A binder for this site on 3-ketosteroid-delta-1-dehydrogenase from Bacillales had to meet several kinds of chemistry at once. Tyrosine rings offered both nonpolar surface and hydroxyl groups, flexible lysines and arginines carried positive charge, and a glycine-containing turn presented mostly backbone. No binding was measured, and every structure and outcome described here came from a model that predicts structures.

Target sequence: MAEERRSIKNYEDTYEMTRSGKIIAKRNGNEKVKKGDPYGFKRVHLYKDGGRNLFNTFELWKETFKDADESEFRGTK

Starting minibinder, 70 residues: MKKENLRILDEVLESVAKEMGLTSKKEKNEVKSKMIEMVKEMGEDISSDELREEANDMAFSQIALIKANQ

At the start, the binder's third helix made most of the interface. Its E54 and D57 formed salt bridges with target K32 and hydrogen bonds to target Y47 and Y15, respectively. Binder M58 lay against target Y47, and binder S61, Q62 and L65 met the turn at target G50. From the first two helices, E19 paired with target R27 and E41 with target R52.

## Design 1: F60K

F60K made the starting design a poorer predicted binder and was dropped. The phenylalanine, on helix 3, had rested against target R27, whereas the lysine variant could not be placed reliably. Putting a positive charge beside an arginine was a plausible cause.

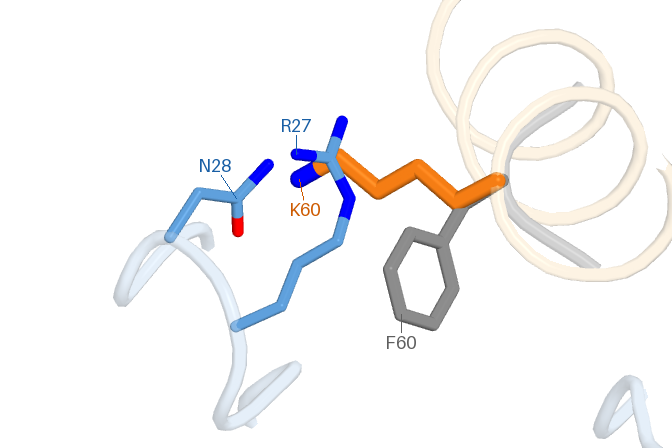
F60K laid onto the earlier design's pose, with the old side chain in gray, the new one in orange, and target R27 and N28 in blue. Here and below, any dashes link polar atoms that lie close in one sampled model; the discussion ignores those that don't recur across predictions.

## Design 2: N56D

With N56D, predicted affinity stayed about level. The helix 3 asparagine had only grazed target R27, while aspartate formed a salt bridge with it and a hydrogen bond to target N28. The cost of taking these groups out of water may have offset the gain. The starting design remained the running best.

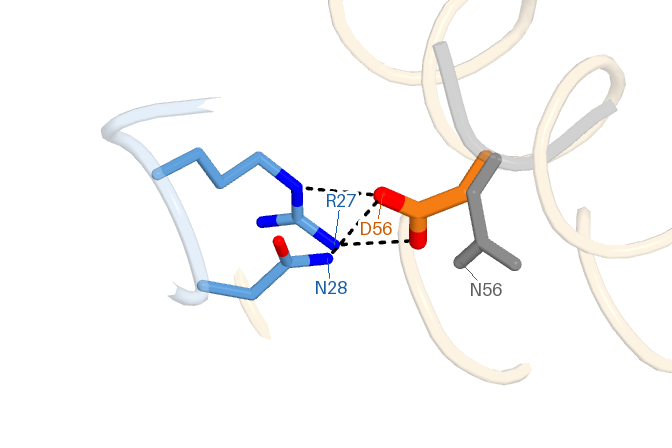
N56D beside target R27 and N28.

## Design 3: E54V

E54V left computed binding essentially unchanged and was not kept. Valine gave up the salt bridge to target K32 and the hydrogen bond to target Y47, barely reaching that ring. Binder M38 gained contact with target R52, but the contacts did not clearly explain why the loss was tolerated.

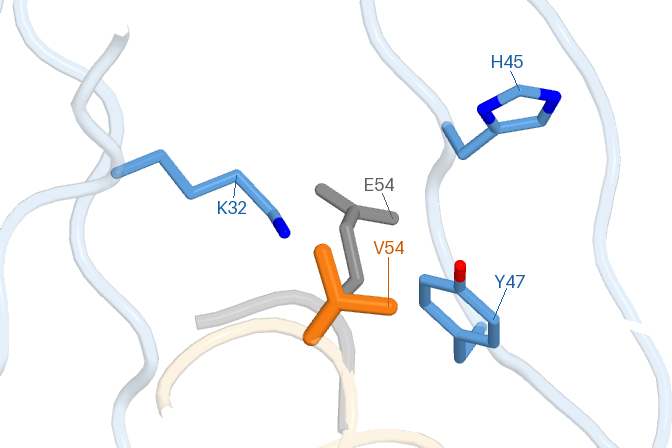
E54V with target K32, H45 and Y47.

## Design 4: E19D+E50Y

Predicted affinity rose with E19D+E50Y, which became the running best. On helix 1, the shorter D19 preserved the salt bridge to target R27. On helix 3, Y50 kept the contact with target K34 and also reached target F41, while binder M38 settled against target G51 and R52. Aromatic packing may have helped, although neither mutation was tested alone.

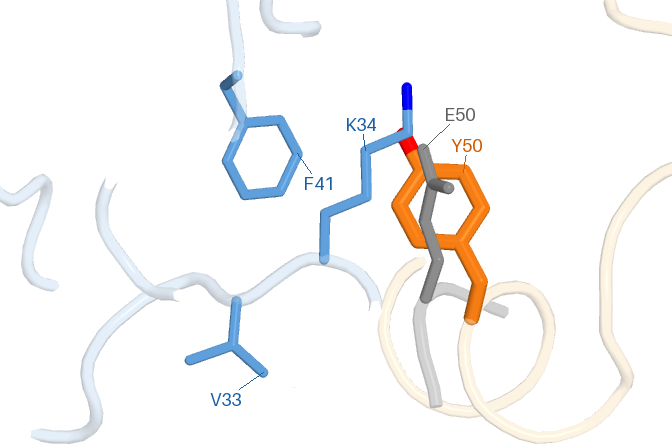
E50Y near target V33, K34 and F41.

## Design 5: M58V+S61K

M58V+S61K sent computed binding sharply down. Binder M58 and S61 had both touched target Y47, and the serine had hydrogen-bonded to the backbone of target D49 and G50. No dependable pose emerged for the variant. Valine may have been too short for the ring, or lysine too long for the turn.

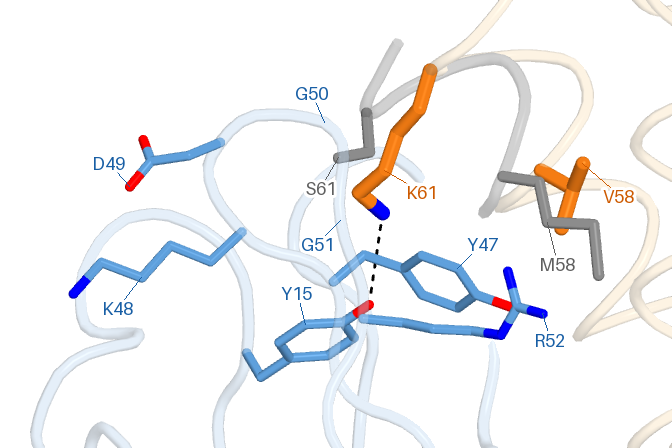
M58V+S61K with target Y15 and the stretch from Y47 to R52.

## Design 6: D57V

D57V gave a far poorer predicted binder. The aspartate had linked target Y15, K32 and Y47 through a hydrogen bond, a salt bridge and packing. Valine could supply neither polar interaction, which probably explained why the modelled complex became uncertain.

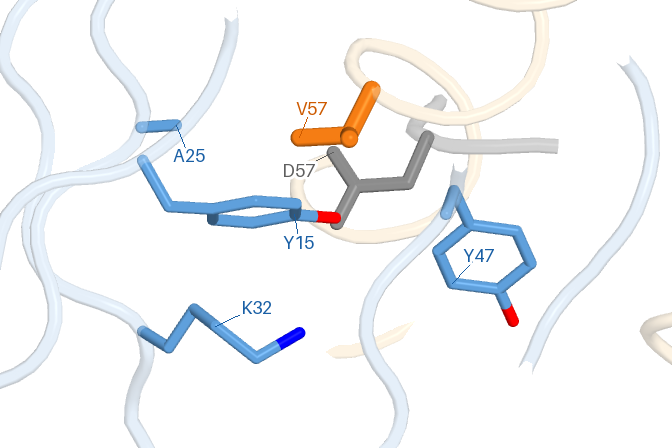
D57V among target Y15, A25, K32 and Y47.

## Design 7: M42W+M58W

Computed binding went down with M42W+M58W. On helix 2, M42 had scarcely met target R52, whereas W42 lay against target P38 and Y39. Binder W58 extended beyond target Y47 to G50 and G51, while binder M38 lost its contact with target G51 and its backbone hydrogen bond to target R52. The large rings may have crowded their neighbours.

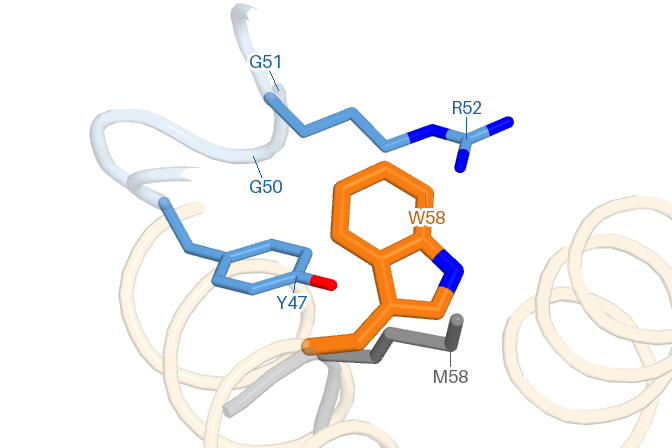
M58W beside target Y47, G50, G51 and R52.

## Design 8: E53S

E53S produced a better predicted binder and joined E19D+E50Y in the running best. The helix 3 glutamate had only brushed target V33, but serine sat against it and hydrogen-bonded to its backbone. Binder E54 also gained a hydrogen bond to target H45, though binder M38 left target Y47. The smaller side chain seemed to allow a closer fit to the loop.

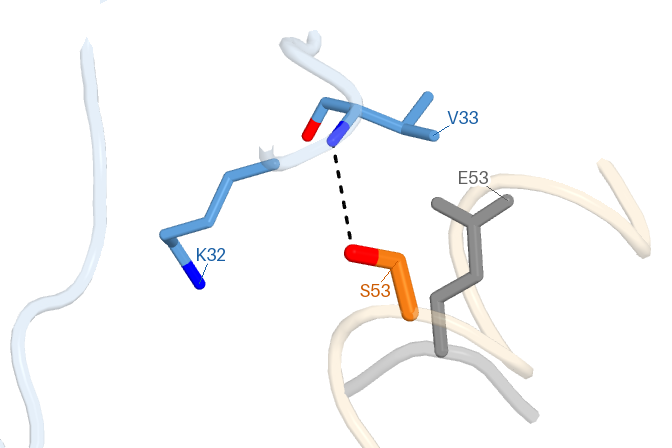
E53S next to target K32 and V33.

## Design 9: M42I+E54N

Predicted affinity fell steeply with M42I+E54N. Binder I42 reached target H45, and binder N54 held on to target Y47 but lost the bonds to K32 and H45. The binder shifted, and its Y50 and S53 came away from target V33. Since E54V had been tolerated earlier, lost charge alone was an incomplete explanation, and either mutation could have contributed.

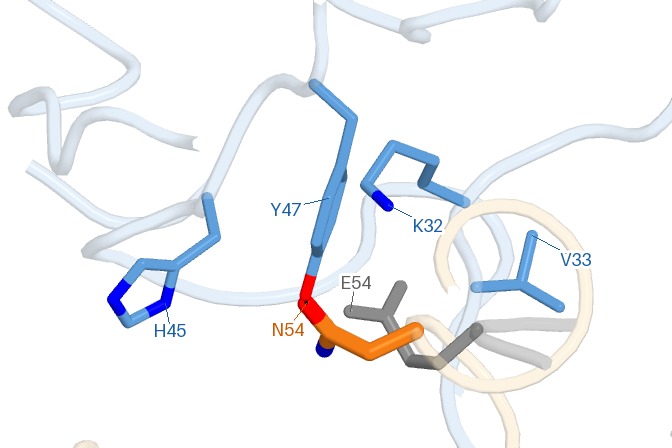
E54N with target K32, V33, H45 and Y47.

## Design 10: M58K

After M58K, computed binding went far down. Lysine still lay against target Y47 and even added a hydrogen bond to the backbone of target G50, but binder M38 lost its hold on target R52. Partly burying a positive charge near a basic surface probably cost more than the new bond returned.

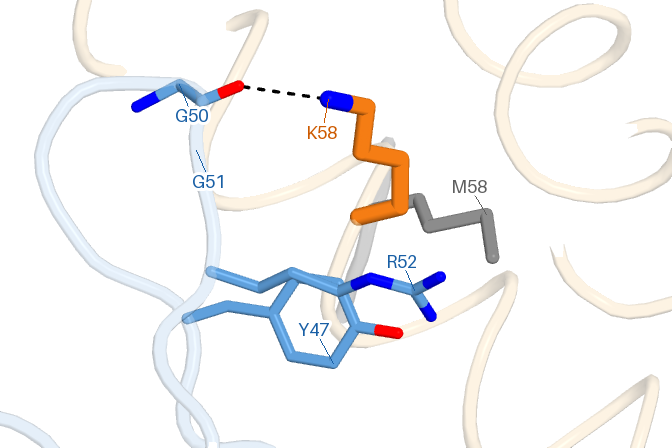
M58K near target Y47, G50, G51 and R52.

## Design 11: M38F

Computed binding went up with M38F, and the mutation was carried forward. The helix 2 methionine had touched target G51 and R52, with a backbone hydrogen bond to the latter, and phenylalanine kept only the packing against R52. Elsewhere, binder M42 met target H45 and binder L65 met target D49 and G50. An aromatic ring suits an arginine neighbour, but better seating of the helices may also have mattered.

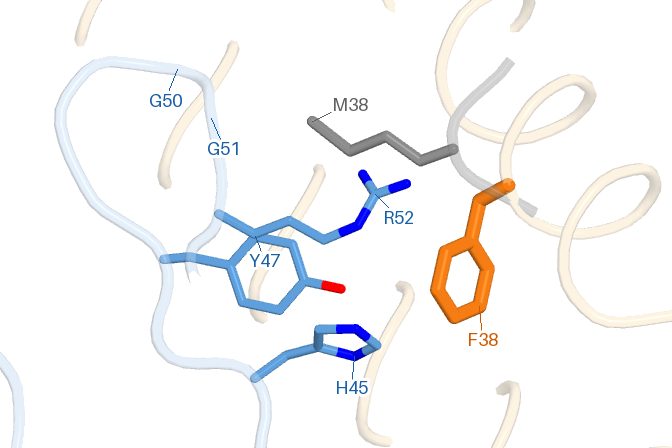
M38F with target H45, Y47, G50, G51 and R52.

## Design 12: E37K

E37K was a poorer predicted binder than the running best. Neither side chain at this helix 2 position held a lasting contact with the target, although binder E54 lost its hydrogen bond to target H45. The charge reversal may have weakened longer-range attraction to the basic site.

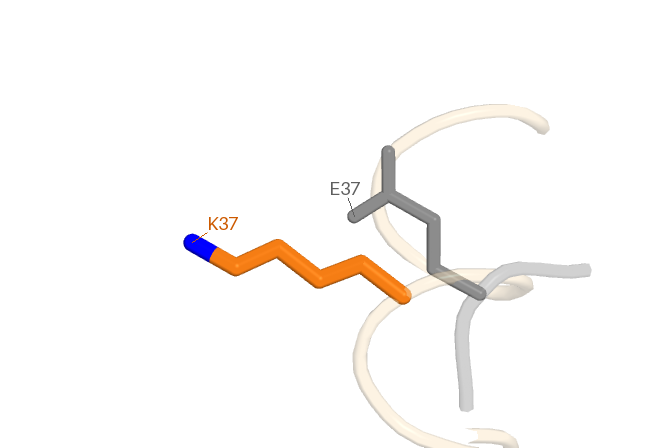
E37K, with no target residue close enough to draw.

## Design 13: F38D+E54K

With F38D+E54K, predicted affinity fell heavily. The binder found no trustworthy placement, so new contacts could not be read. The pair removed the ring beside target R52 and put a positive charge where glutamate had paired with target K32. Both were plausible liabilities, and their effects could not be separated.

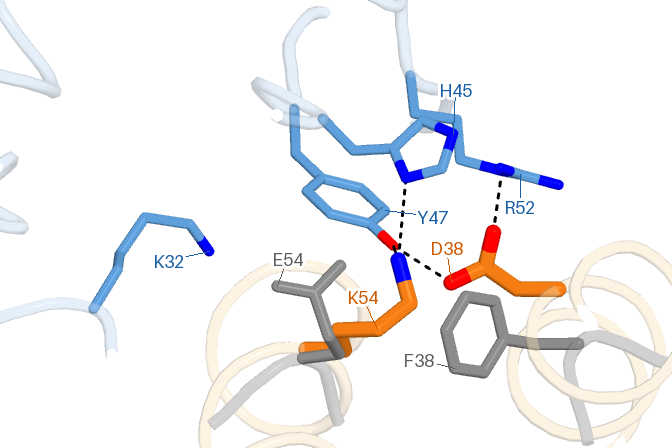
F38D+E54K with target K32, H45, Y47 and R52.

## Design 14: M58W

M58W, this time alone, drove computed binding down by a large margin. Tryptophan again covered target Y47, G50 and G51, where methionine had met only Y47. However, binder M42 and E54 lost their contacts with target H45, and binder V16 parted from target R27. Extra bulk here appeared to disturb the fit elsewhere.

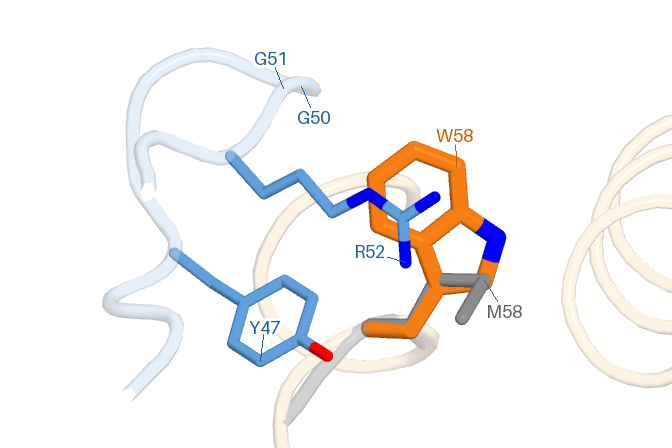
M58W alongside target Y47, G50, G51 and R52.

## Design 15: Y50H+D57F

Y50H+D57F yielded a much poorer predicted binder. Binder Y50 by then only skimmed the target, and histidine reached target K34 and F41. Binder F57 nestled among target Y15, A25, K32 and Y47, but without the aspartate's hydrogen bond and salt bridge. Together with D57V, this suggested that packing could not replace the carboxylate, though Y50H may have shared the blame.

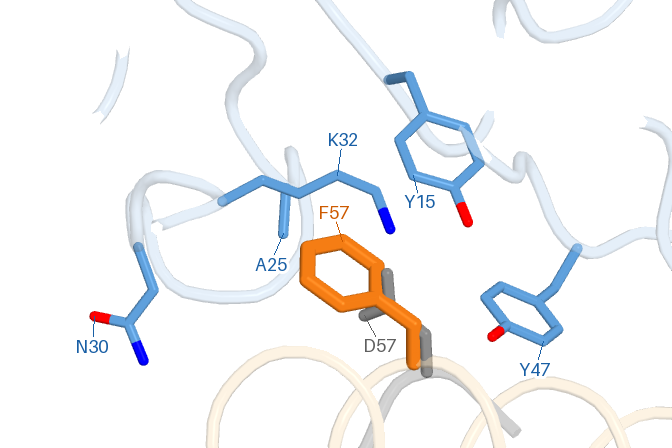
D57F among target Y15, A25, N30, K32 and Y47.

## Design 16: E54L+S61V

A large fall in predicted affinity followed E54L+S61V. Binder E54 had bonded to target K32, H45 and Y47, and binder S61 to the backbone of target G50. Nonpolar side chains could make none of these bonds, a likely reason that the variant had no convincing pose.

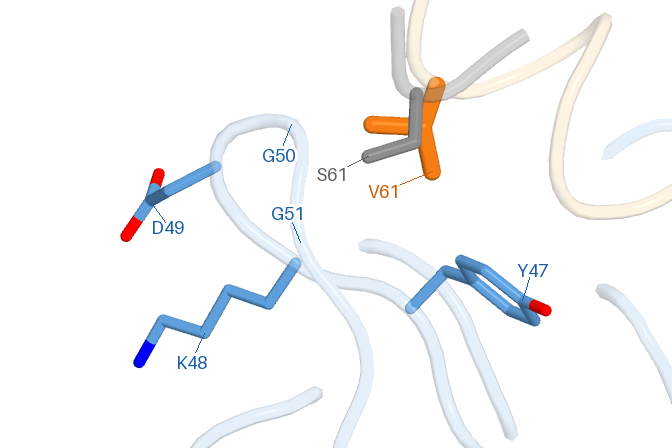
S61V beside the target stretch from Y47 to G51.

## Design 17: V16Q+E54D

Predicted affinity fell with V16Q+E54D. On helix 1, glutamine lost the valine's contact with target R27, and binder D19 lost its salt bridge there too. Binder D54 retained target K32 and Y47 but not H45, while binder S61 and Q62 loosened at target G50. Either the shorter acid or the more polar helix 1 residue could have been responsible.

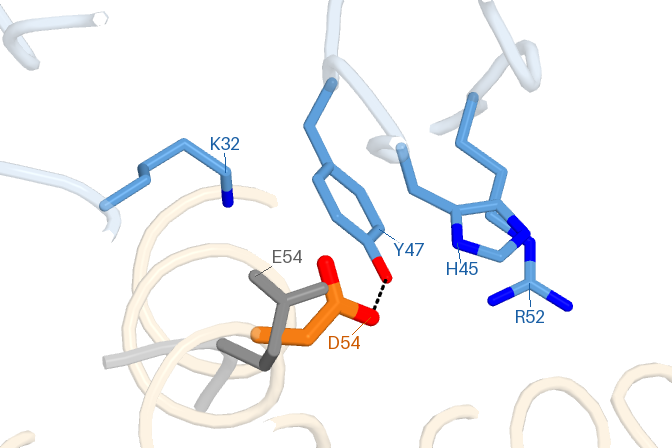
E54D with target K32, H45, Y47 and R52.

## Design 18: Y50F+M58F

Y50F+M58F took computed binding steeply down. Binder F50 met target K34 and F41, and binder F58 stayed on target Y47. The same contacts with target R27 and H45 disappeared as with M58W alone, which pointed to the ring at position 58 without isolating it.

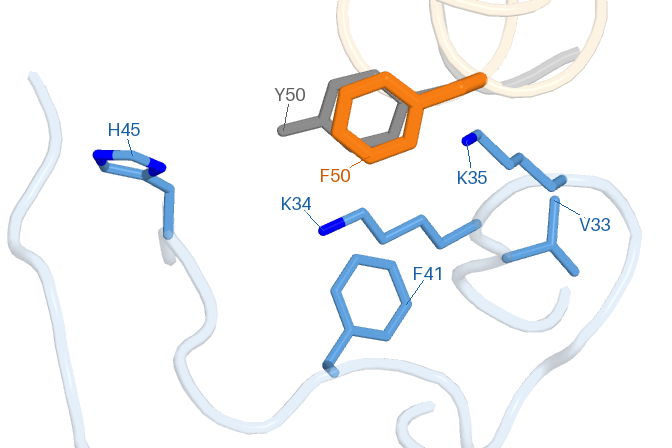
Y50F near target V33, K34, K35, F41 and H45.

## Design 19: K28I

K28I resulted in a poorer predicted binder and was not kept. Neither lysine nor isoleucine at this helix 2 position touched the target consistently, so the contacts offered no explanation.

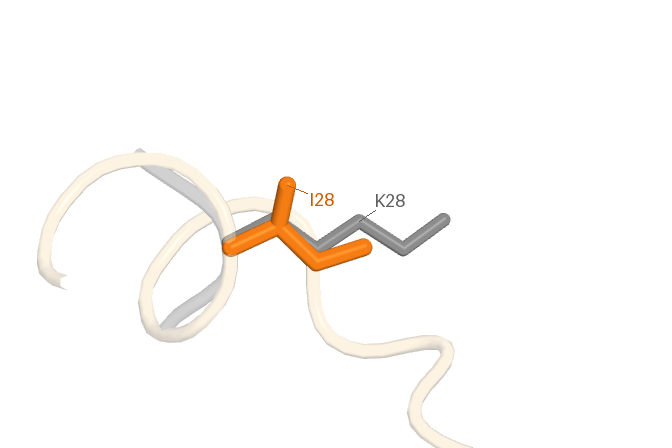
K28I, with no target residue near enough to be shown.

## The overall best

Design 11, carrying E19D+M38F+E50Y+E53S, was the overall best. It was a far better predicted binder than the start, and its interface was modelled with confidence.

Final sequence: MKKENLRILDEVLESVAKDMGLTSKKEKNEVKSKMIEFVKEMGEDISSDYLRSEANDMAFSQIALIKANQ

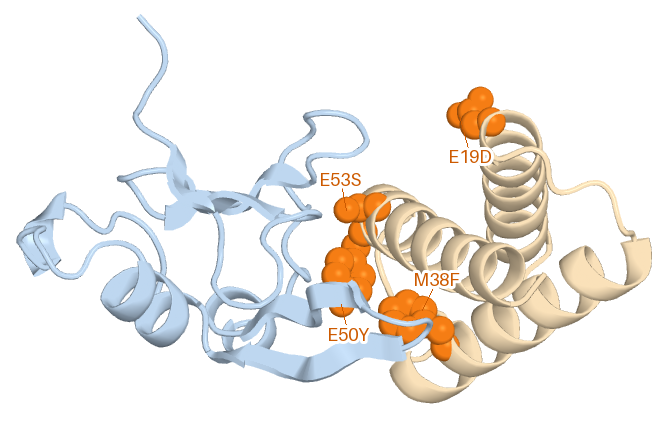
The whole final complex, with the target in pale blue, the binder in pale orange and the side chains that differ from the start as orange spheres.

## What the predictions favored

The predictions favored an interface carried by binder helix 3, with acidic side chains facing target K32 and the tyrosines. Binder D57 had the strongest case, since both designs that replaced it fared far worse. Binder E54 bonded to target K32, H45 and Y47, but its importance was less certain, because valine was tolerated early and every other replacement came with a second mutation. At binder position 58, flexible, uncharged methionine suited target Y47 best among the residues tried.

Around this centre, the predictions favored a small hydroxyl side chain at binder position 53, beside target V33, and phenylalanine at position 38, against target R52. Binder S61, Q62 and L65 covered the turn at target G50, while binder V16, D19 and F60 surrounded target R27. Support for binder V16, D19, Y50 and S61 came only from paired mutations.

The changes to avoid on the binder were lysine at 37, 58 or 60, large rings at 58, and nonpolar replacements at 57. Added contacts at a mutated residue were a poor guide by themselves, since predicted affinity often fell when they came with losses elsewhere in the interface.